Scientist: The target is dTDP-4-dehydrorhamnose 3,5-epimerase from Flavobacteriaceae.

Target sequence: MQFIETGFKDLWLIEPDIFQDQRGYFFEAFNAKEFKKSTGIDTVFVQQNQSKSTNNVLRGMHLQIGEAAQAKLVHILKGKVLDVVVDLRRGEPTFGNYYSVELSGENQRQLYVPRGMAHGFLVLEEDTLFTYSCDNYYNPQAELTLRYDDSDIQIEWPKLEGLKLSPKDQAGLDLKKVLEKMYG

Starting nanobody, numbered sequentially: EVQLVESGGGLVQPGGSLRLSCAASGRTSNVNVMGWYRQAPGKGRELVAGISARTGLAGYADSVKGRFTISRDNAKNTLYLQMNSLRPEDTAVYYCAFLIRRRIGDIYRLYPYWGQGTLVTVSS

A model of the two together, with the target as the first chain:
Amino acid sequence: MQFIETGFKDLWLIEPDIFQDQRGYFFEAFNAKEFKKSTGIDTVFVQQNQSKSTNNVLRGMHLQIGEAAQAKLVHILKGKVLDVVVDLRRGEPTFGNYYSVELSGENQRQLYVPRGMAHGFLVLEEDTLFTYSCDNYYNPQAELTLRYDDSDIQIEWPKLEGLKLSPKDQAGLDLKKVLEKMYG
Amino acid sequence: EVQLVESGGGLVQPGGSLRLSCAASGRTSNVNVMGWYRQAPGKGRELVAGISARTGLAGYADSVKGRFTISRDNAKNTLYLQMNSLRPEDTAVYYCAFLIRRRIGDIYRLYPYWGQGTLVTVSS
Repeated sequence: MQFIETGFKDLWLIEPDIFQDQRGYFFEAFNAKEFKKSTGIDTVFVQQNQSKSTNNVLRGMHLQIGEAAQAKLVHILKGKVLDVVVDLRRGEPTFGNYYSVELSGENQRQLYVPRGMAHGFLVLEEDTLFTYSCDNYYNPQAELTLRYDDSDIQIEWPKLEGLKLSPKDQAGLDLKKVLEKMYG
Repeated sequence: EVQLVESGGGLVQPGGSLRLSCAASGRTSNVNVMGWYRQAPGKGRELVAGISARTGLAGYADSVKGRFTISRDNAKNTLYLQMNSLRPEDTAVYYCAFLIRRRIGDIYRLYPYWGQGTLVTVSS
């Protein structure tokens, strides 16, 4: 596993060591010993989620706050997304900034998202299988949605025509309101 | 390339105040974050405060919250750190840093560019 610094504390891009032969491929998708050695982070994943989405679906920008905060390890099994995280941690120099990266079944990249970052993605291929592992359980009372098109953050999405969003994601809060609920 | 020059350090009594300045020159178009770090003798470099170039939102280390204020003057291309209620444990070399977005292939990272540092000594 190759661990790539993003310039955001505890936000890690991970590239696998893929072993390929005539039968297909093999790689260690997660190795806790290597993860702790390279990142210094002790983590125990307690829940894993999976979705299948059509092209142009946008999901996000989600986080859970307080004691229900979640770190996530994101991995696309098939298809392609633009994965985006927004840093809402007031104690970090990257507060109010975002990071984006393409994750796909072809590159097998993973993104480890620390607690305090809002996460979302834009689906770039049909039938994209999106998975992530979390270090804390789903708690709907702690969930916040930051608006994907927030005017202060100004995430540069590659294409916005024909987007498919849930009503919850369409009704996302602006940055000011999210910060009031997080720190308020 | 960006060049950063800090000033404003010195000797001050506990409870006193100092204002640090960081003058930036050169290319600053891809700056995402502007920040202050410090390094006390025998310790690692730690974040003190940062401000987003995109949003103007500021973040602070817990040890300085309520005492230090980060700000910028875009017309002068200058970053400031106002340090109030100074304590002996604030004694350190203070570094200005800009985190600049660089893209290599289809991946980008924020890369730090550092000034040379300015010494702050807090003692009676």

Colleague: Every structure and binding effect we discuss is computed, not measured.

Scientist: What does R109A, in the binder's CDR3, do in the first round?

Colleague: Predicted affinity falls sharply. The arginine lies against target I4, E5 and T6, and with alanine there is no reliable binding pose. A methyl group probably cannot replace that long, positively charged side chain beside an acidic strand. The starting design remains the incumbent.

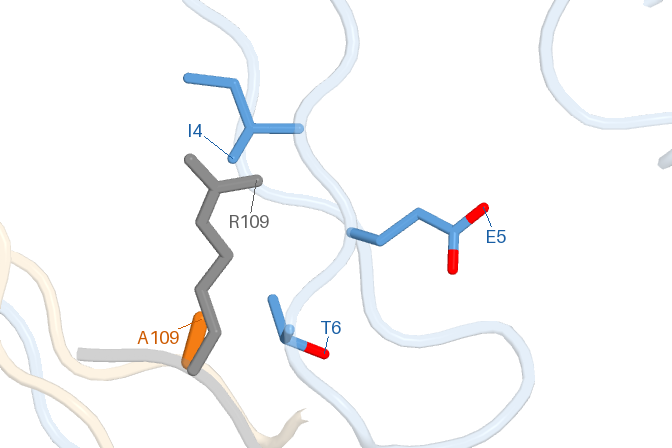
R109A near target I4, E5 and T6, with the old side chain gray, the new one orange and target residues blue. In every panel, a dashed line is a polar contact in that particular model; the text goes by what most predictions agree on, which may be fewer bonds.

Scientist: How about R101L, also in CDR3?

Colleague: It is expected to help, and becomes the incumbent. Neither side chain holds a steady contact with the target, so the effect may be indirect. In CDR2, binder T55 now meets target D152 and binder L57 meets target L179. Meanwhile, binder Y108 loses its hydrogen bond to target Y98 and its packing against Y99, and binder R109 leaves target E5. This exchange doesn't clearly explain the gain.

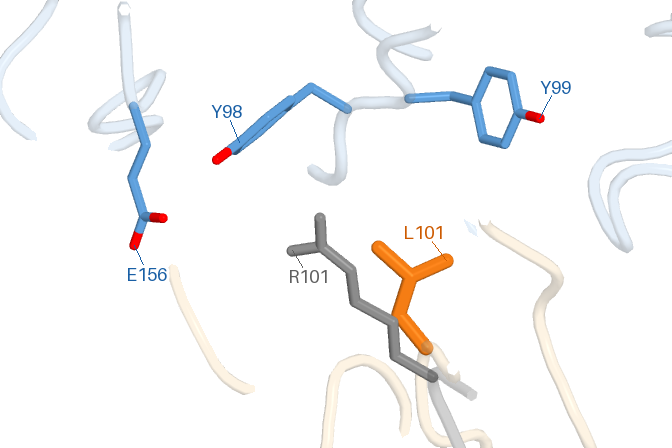
R101L with target Y98, Y99 and E156.

Scientist: And R109Y on that design?

Colleague: Predicted affinity drops steeply, so we keep arginine. Although it only grazes target I4, E5 and T6 in the incumbent, tyrosine leaves the binder without a dependable pose. With both a small and a bulky replacement faring badly, I infer that charge or flexibility matters more than size.

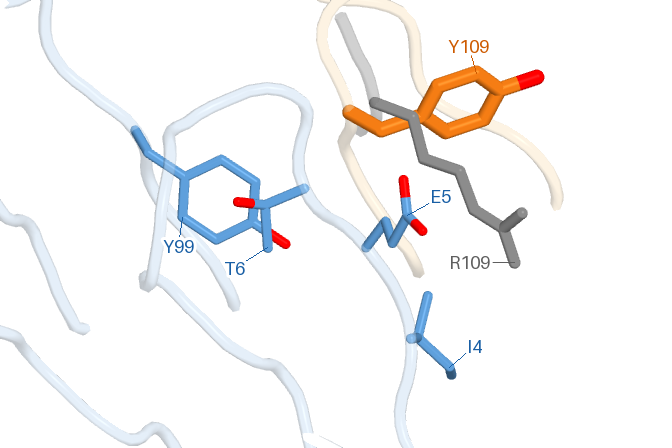
R109Y beside target I4, E5, T6 and Y99.

Scientist: What happens with S52N/D106N?

Colleague: The pair is expected to hurt badly and is dropped. In the incumbent, S52 in CDR2 hydrogen-bonds to target N97, and D106 in CDR3 forms a salt bridge with the target's own R109. The swaps enlarge the first and neutralize the second, and no convincing pose emerges. Either could be responsible.

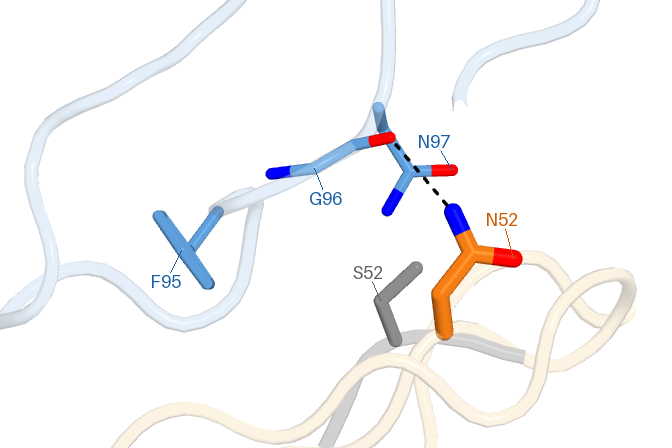
S52N with target F95, G96 and N97.

Scientist: Next is L57M/L99W.

Colleague: Predicted affinity falls a long way, and the incumbent stays. Binder L57 nestles against target F95, L175 and L179, whereas methionine keeps F95 and meets G96 but gives up both leucines. In CDR3, L99 only brushes target P93, while tryptophan lies against E5, T6 and G7. Binder T55 also loses target D152. The new contacts may not make up for the lost hydrophobic packing.

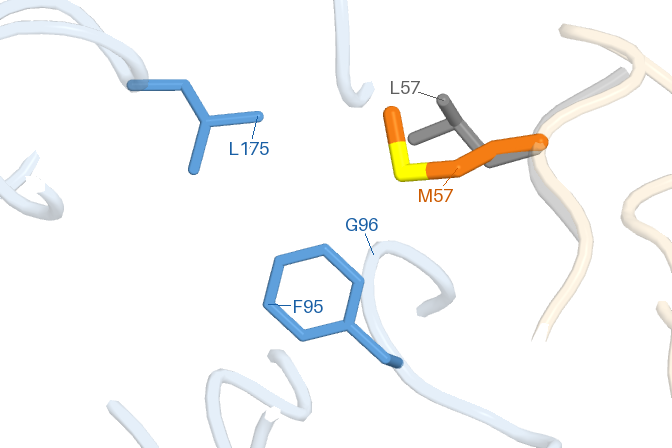
L57M near target F95, G96 and L175, with the old binder laid onto the new pose.

Scientist: What about D106E/I107K?

Colleague: Together they are expected to hurt severely, so neither is kept. The model cannot place this binder with confidence. Before the swaps, D106 pairs with target R109, and I107 rests against target L13 and R109. Glutamate preserves the charge, but lysine brings a positive group toward a leucine and an arginine. That makes lysine the likelier cause, though this round doesn't separate them.

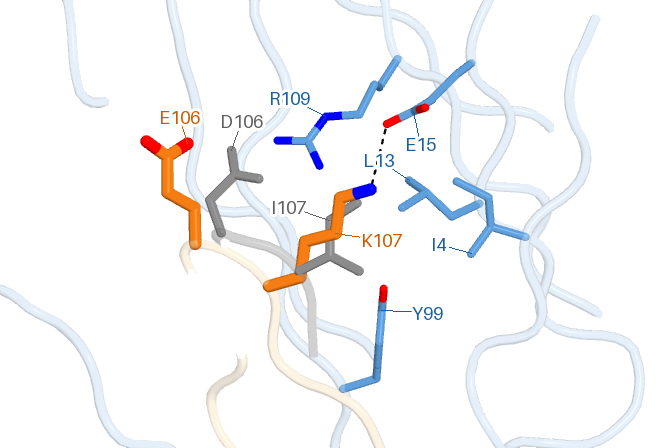
D106E/I107K with target I4, L13, E15, Y99 and R109.

Scientist: And N32R/Y108P?

Colleague: Predicted affinity rises, giving a new incumbent. In CDR1, N32 barely reaches target N97, while arginine hydrogen-bonds to the backbone of target Y98. Proline at 108 keeps the backbone hydrogen bond to target Y99 and adds packing against it, perhaps also stiffening CDR3. Binder R109 gains contact with target T6 and E5, including a salt bridge to the glutamate. Framework L47 loses target E92, but binder K65 is no longer close to the like charge of target R90. The credit belongs to the pair.

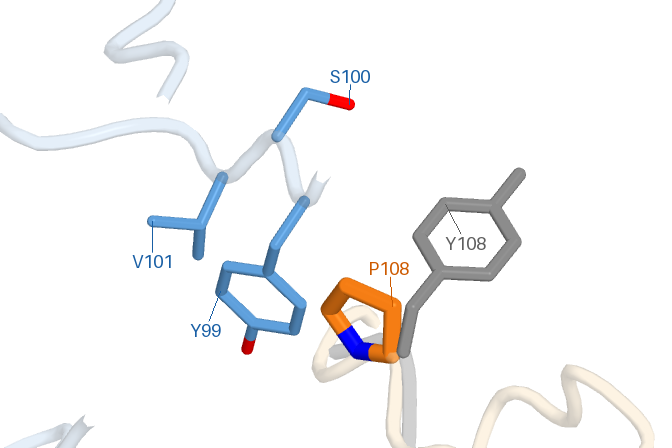
Y108P beside target Y99, S100 and V101.

Scientist: How does T55S/G59V fare in CDR2?

Colleague: It is expected to help, and both swaps carry forward. T55 touches target G96, D152 and I153, while the smaller serine keeps only D152. Glycine at 59 has no lasting contact, and valine just skims target R90, E92 and P93. Valine might steady the local backbone, but the contacts offer no clear explanation.

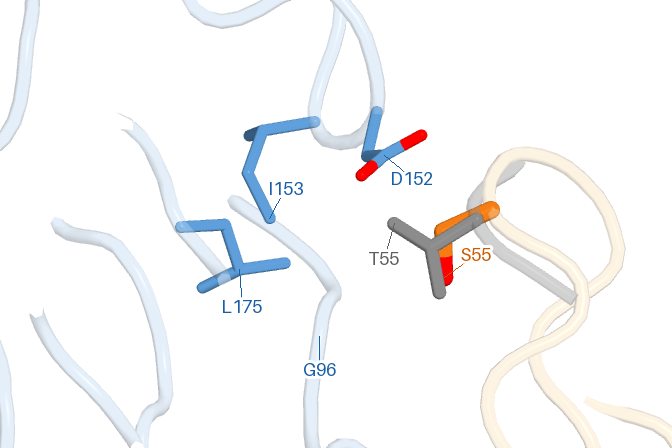
T55S with target G96, D152, I153 and L175.

Scientist: What does R32T/L99F do?

Colleague: It brings a large fall in predicted affinity, so the incumbent holds. R32 both lies against target Y98 and bonds to its backbone, but the shorter threonine contacts N97 instead. L99 grazes target T94, and phenylalanine finds no steady partner. The loss could come from lost reach, an awkward ring or both.

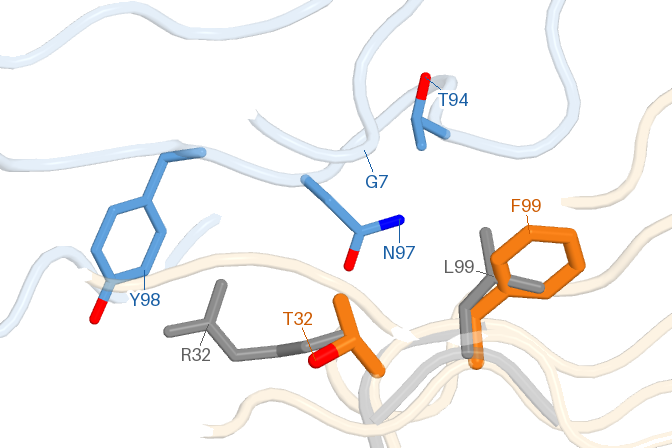
R32T/L99F with target G7, T94, N97 and Y98.

Scientist: Then V33S/L99H?

Colleague: That is expected to hurt considerably, and is set aside. In CDR1, V33 sits against target P93 and T94, and serine trades this for a hydrogen bond to the P93 backbone. Histidine at 99 presses on P93 where leucine brushed T94, and binder R54 loses target Y98. A proline ring plausibly prefers valine's nonpolar surface. However, every ring tried at 99 has come in a losing pair, so histidine is suspect too.

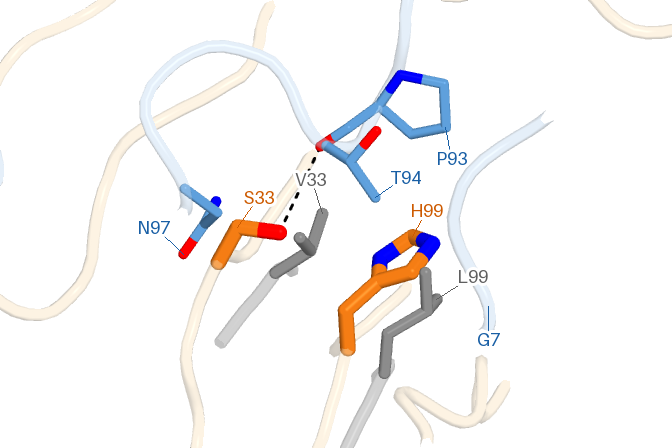
V33S/L99H with target G7, P93, T94 and N97.

Scientist: What about R32Y/D106E?

Colleague: Predicted affinity is essentially unchanged, and the incumbent stays. Tyrosine contacts target N97 in place of arginine's hold on Y98. Glutamate only grazes target R109, without aspartate's salt bridge, and binder I107 loses that residue too. Binder S52 and S55 both gain hydrogen bonds to the target G96 backbone, which may compensate. So neither R32 nor the salt bridge looks indispensable, and I107K looks more suspect in the earlier pair.

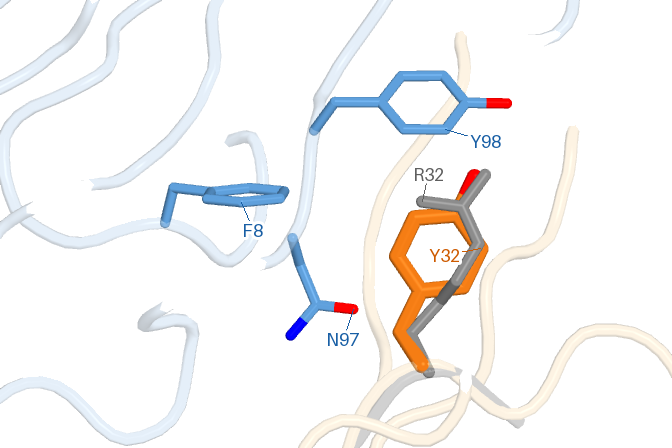
R32Y near target F8, N97 and Y98.

Scientist: And S52I/I107P?

Colleague: Predicted affinity falls heavily, so neither swap stays. S52 lightly touches target F95, G96 and N97, while isoleucine presses against G96. I107 spans target I4, L13 and R109, but proline retains only L13. Binder R32 gains packing and hydrogen bonds with target N97, yet binder V33, L47 and L57 lose target T94, P93 and F95, respectively. Crowding at 52 and reduced coverage at 107 could both contribute.

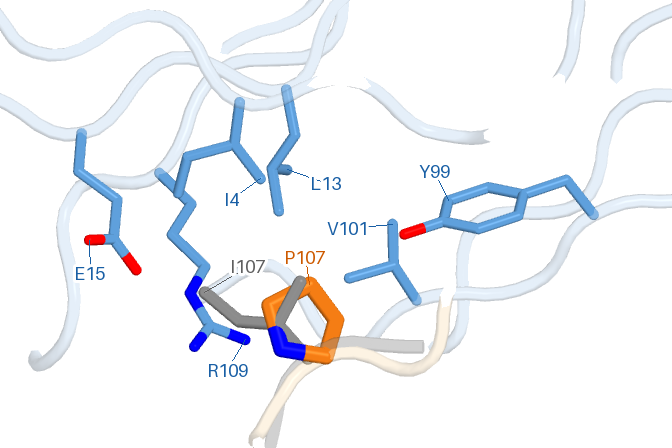
I107P with target I4, L13, E15, Y99, V101 and R109.

Scientist: What does S52R do alone?

Colleague: It is expected to hurt greatly, and serine stays. Arginine replaces serine's light touch with packing against target G96 and hydrogen bonds to the backbones of G96, D152 and I153. Binder R32 and R54 also pick up target N97 and Q154, respectively. But binder V33 loses target P93 and T94, and binder L47 loses P93. I infer that a larger residue here pushes the binder off that loop, costing more than the new bonds repay. A need for smallness also fits the asparagine and isoleucine results.

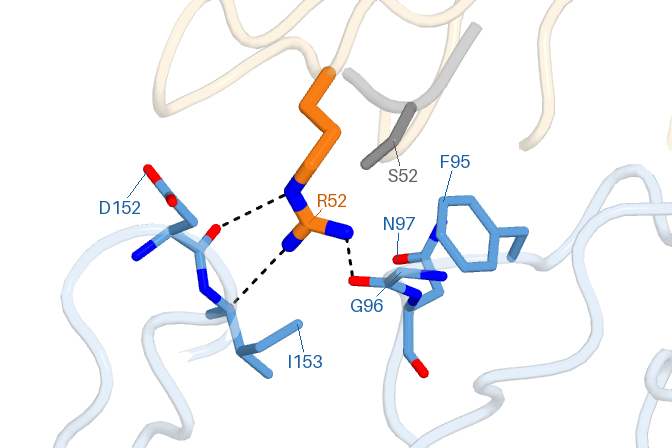
S52R with target F95, G96, N97, D152 and I153.

Scientist: How about R54A/L110S?

Colleague: Predicted affinity falls, and the incumbent is retained. In CDR2, R54 lies against target Y98, bonds to the Q154 backbone and forms a salt bridge with E156, all of which alanine loses. In CDR3, L110 makes a backbone-to-backbone hydrogen bond with target T6 and covers G7 and F8. The binder now adopts a different pose, with serine touching target Y99 and bonding to the S100 backbone. Removing two anchors probably permits that shift.

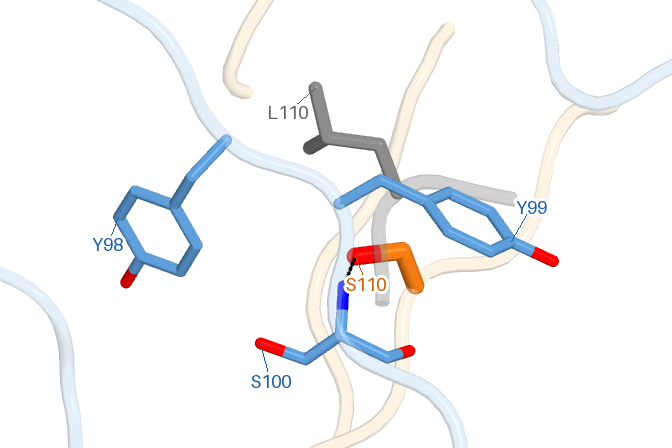
L110S near target Y98, Y99 and S100, with the old binder laid onto the new pose.

Scientist: And V59Y/P108R?

Colleague: They are expected to do serious harm, and no trustworthy pose remains. V59 only skims target R90, E92 and P93, while P108 fits against target Y99 and V101 and holds a backbone bond to Y99. Tyrosine may crowd the first site, or arginine may bring unwelcome charge and flexibility to the second. The incumbent stands.

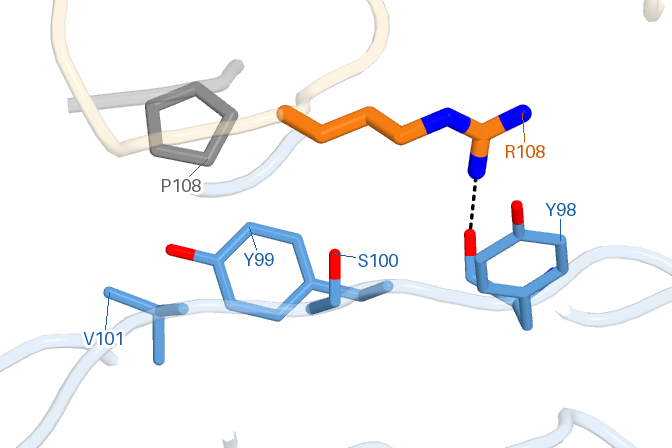
P108R beside target Y98, Y99, S100 and V101.

Scientist: Which design is best overall?

Colleague: The one carrying R101L, N32R/Y108P and T55S/G59V. Its predicted affinity is far above the start's, and its interface is modelled with confidence.

Final sequence: EVQLVESGGGLVQPGGSLRLSCAASGRTSNVRVMGWYRQAPGKGRELVAGISARSGLAVYADSVKGRFTISRDNAKNTLYLQMNSLRPEDTAVYYCAFLILRRIGDIPRLYPYWGQGTLVTVSS

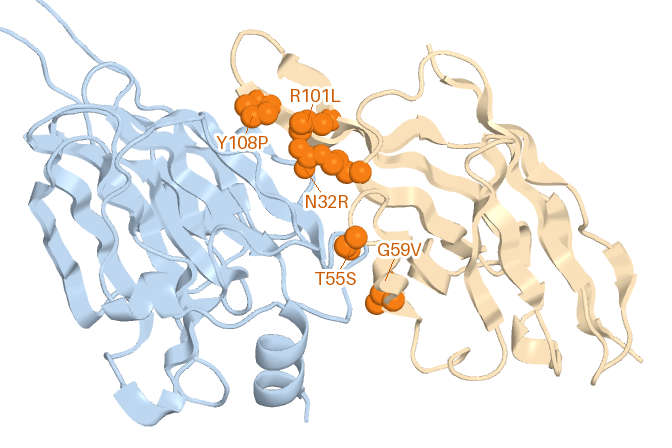
The whole final complex, with the target pale blue, the binder pale orange and side chains that differ from the start as orange spheres.

Scientist: So what does this target want from a binder?

Colleague: The predictions favor nonpolar side chains over two regions. Binder V33, L47 and L57 cover target P93 to F95. In CDR3, I107 covers target I4 and L13, P108 meets Y99 and V101, and L110 lies on G7 and F8 while bonding to the T6 backbone. Around these, binder R54 reaches target Y98, Q154 and E156. Binder R32 at target Y98 and D106 at target R109 add polar links that appear more replaceable.

The single swaps give the firmest guidance: keep binder 52 small, prefer leucine to arginine at 101, and retain arginine at 109, even though it has no firm contact in the final model. The paired swaps argue more tentatively against rings at 99, positive charge at 107 or 108, and trading nonpolar packing for extra hydrogen bonds.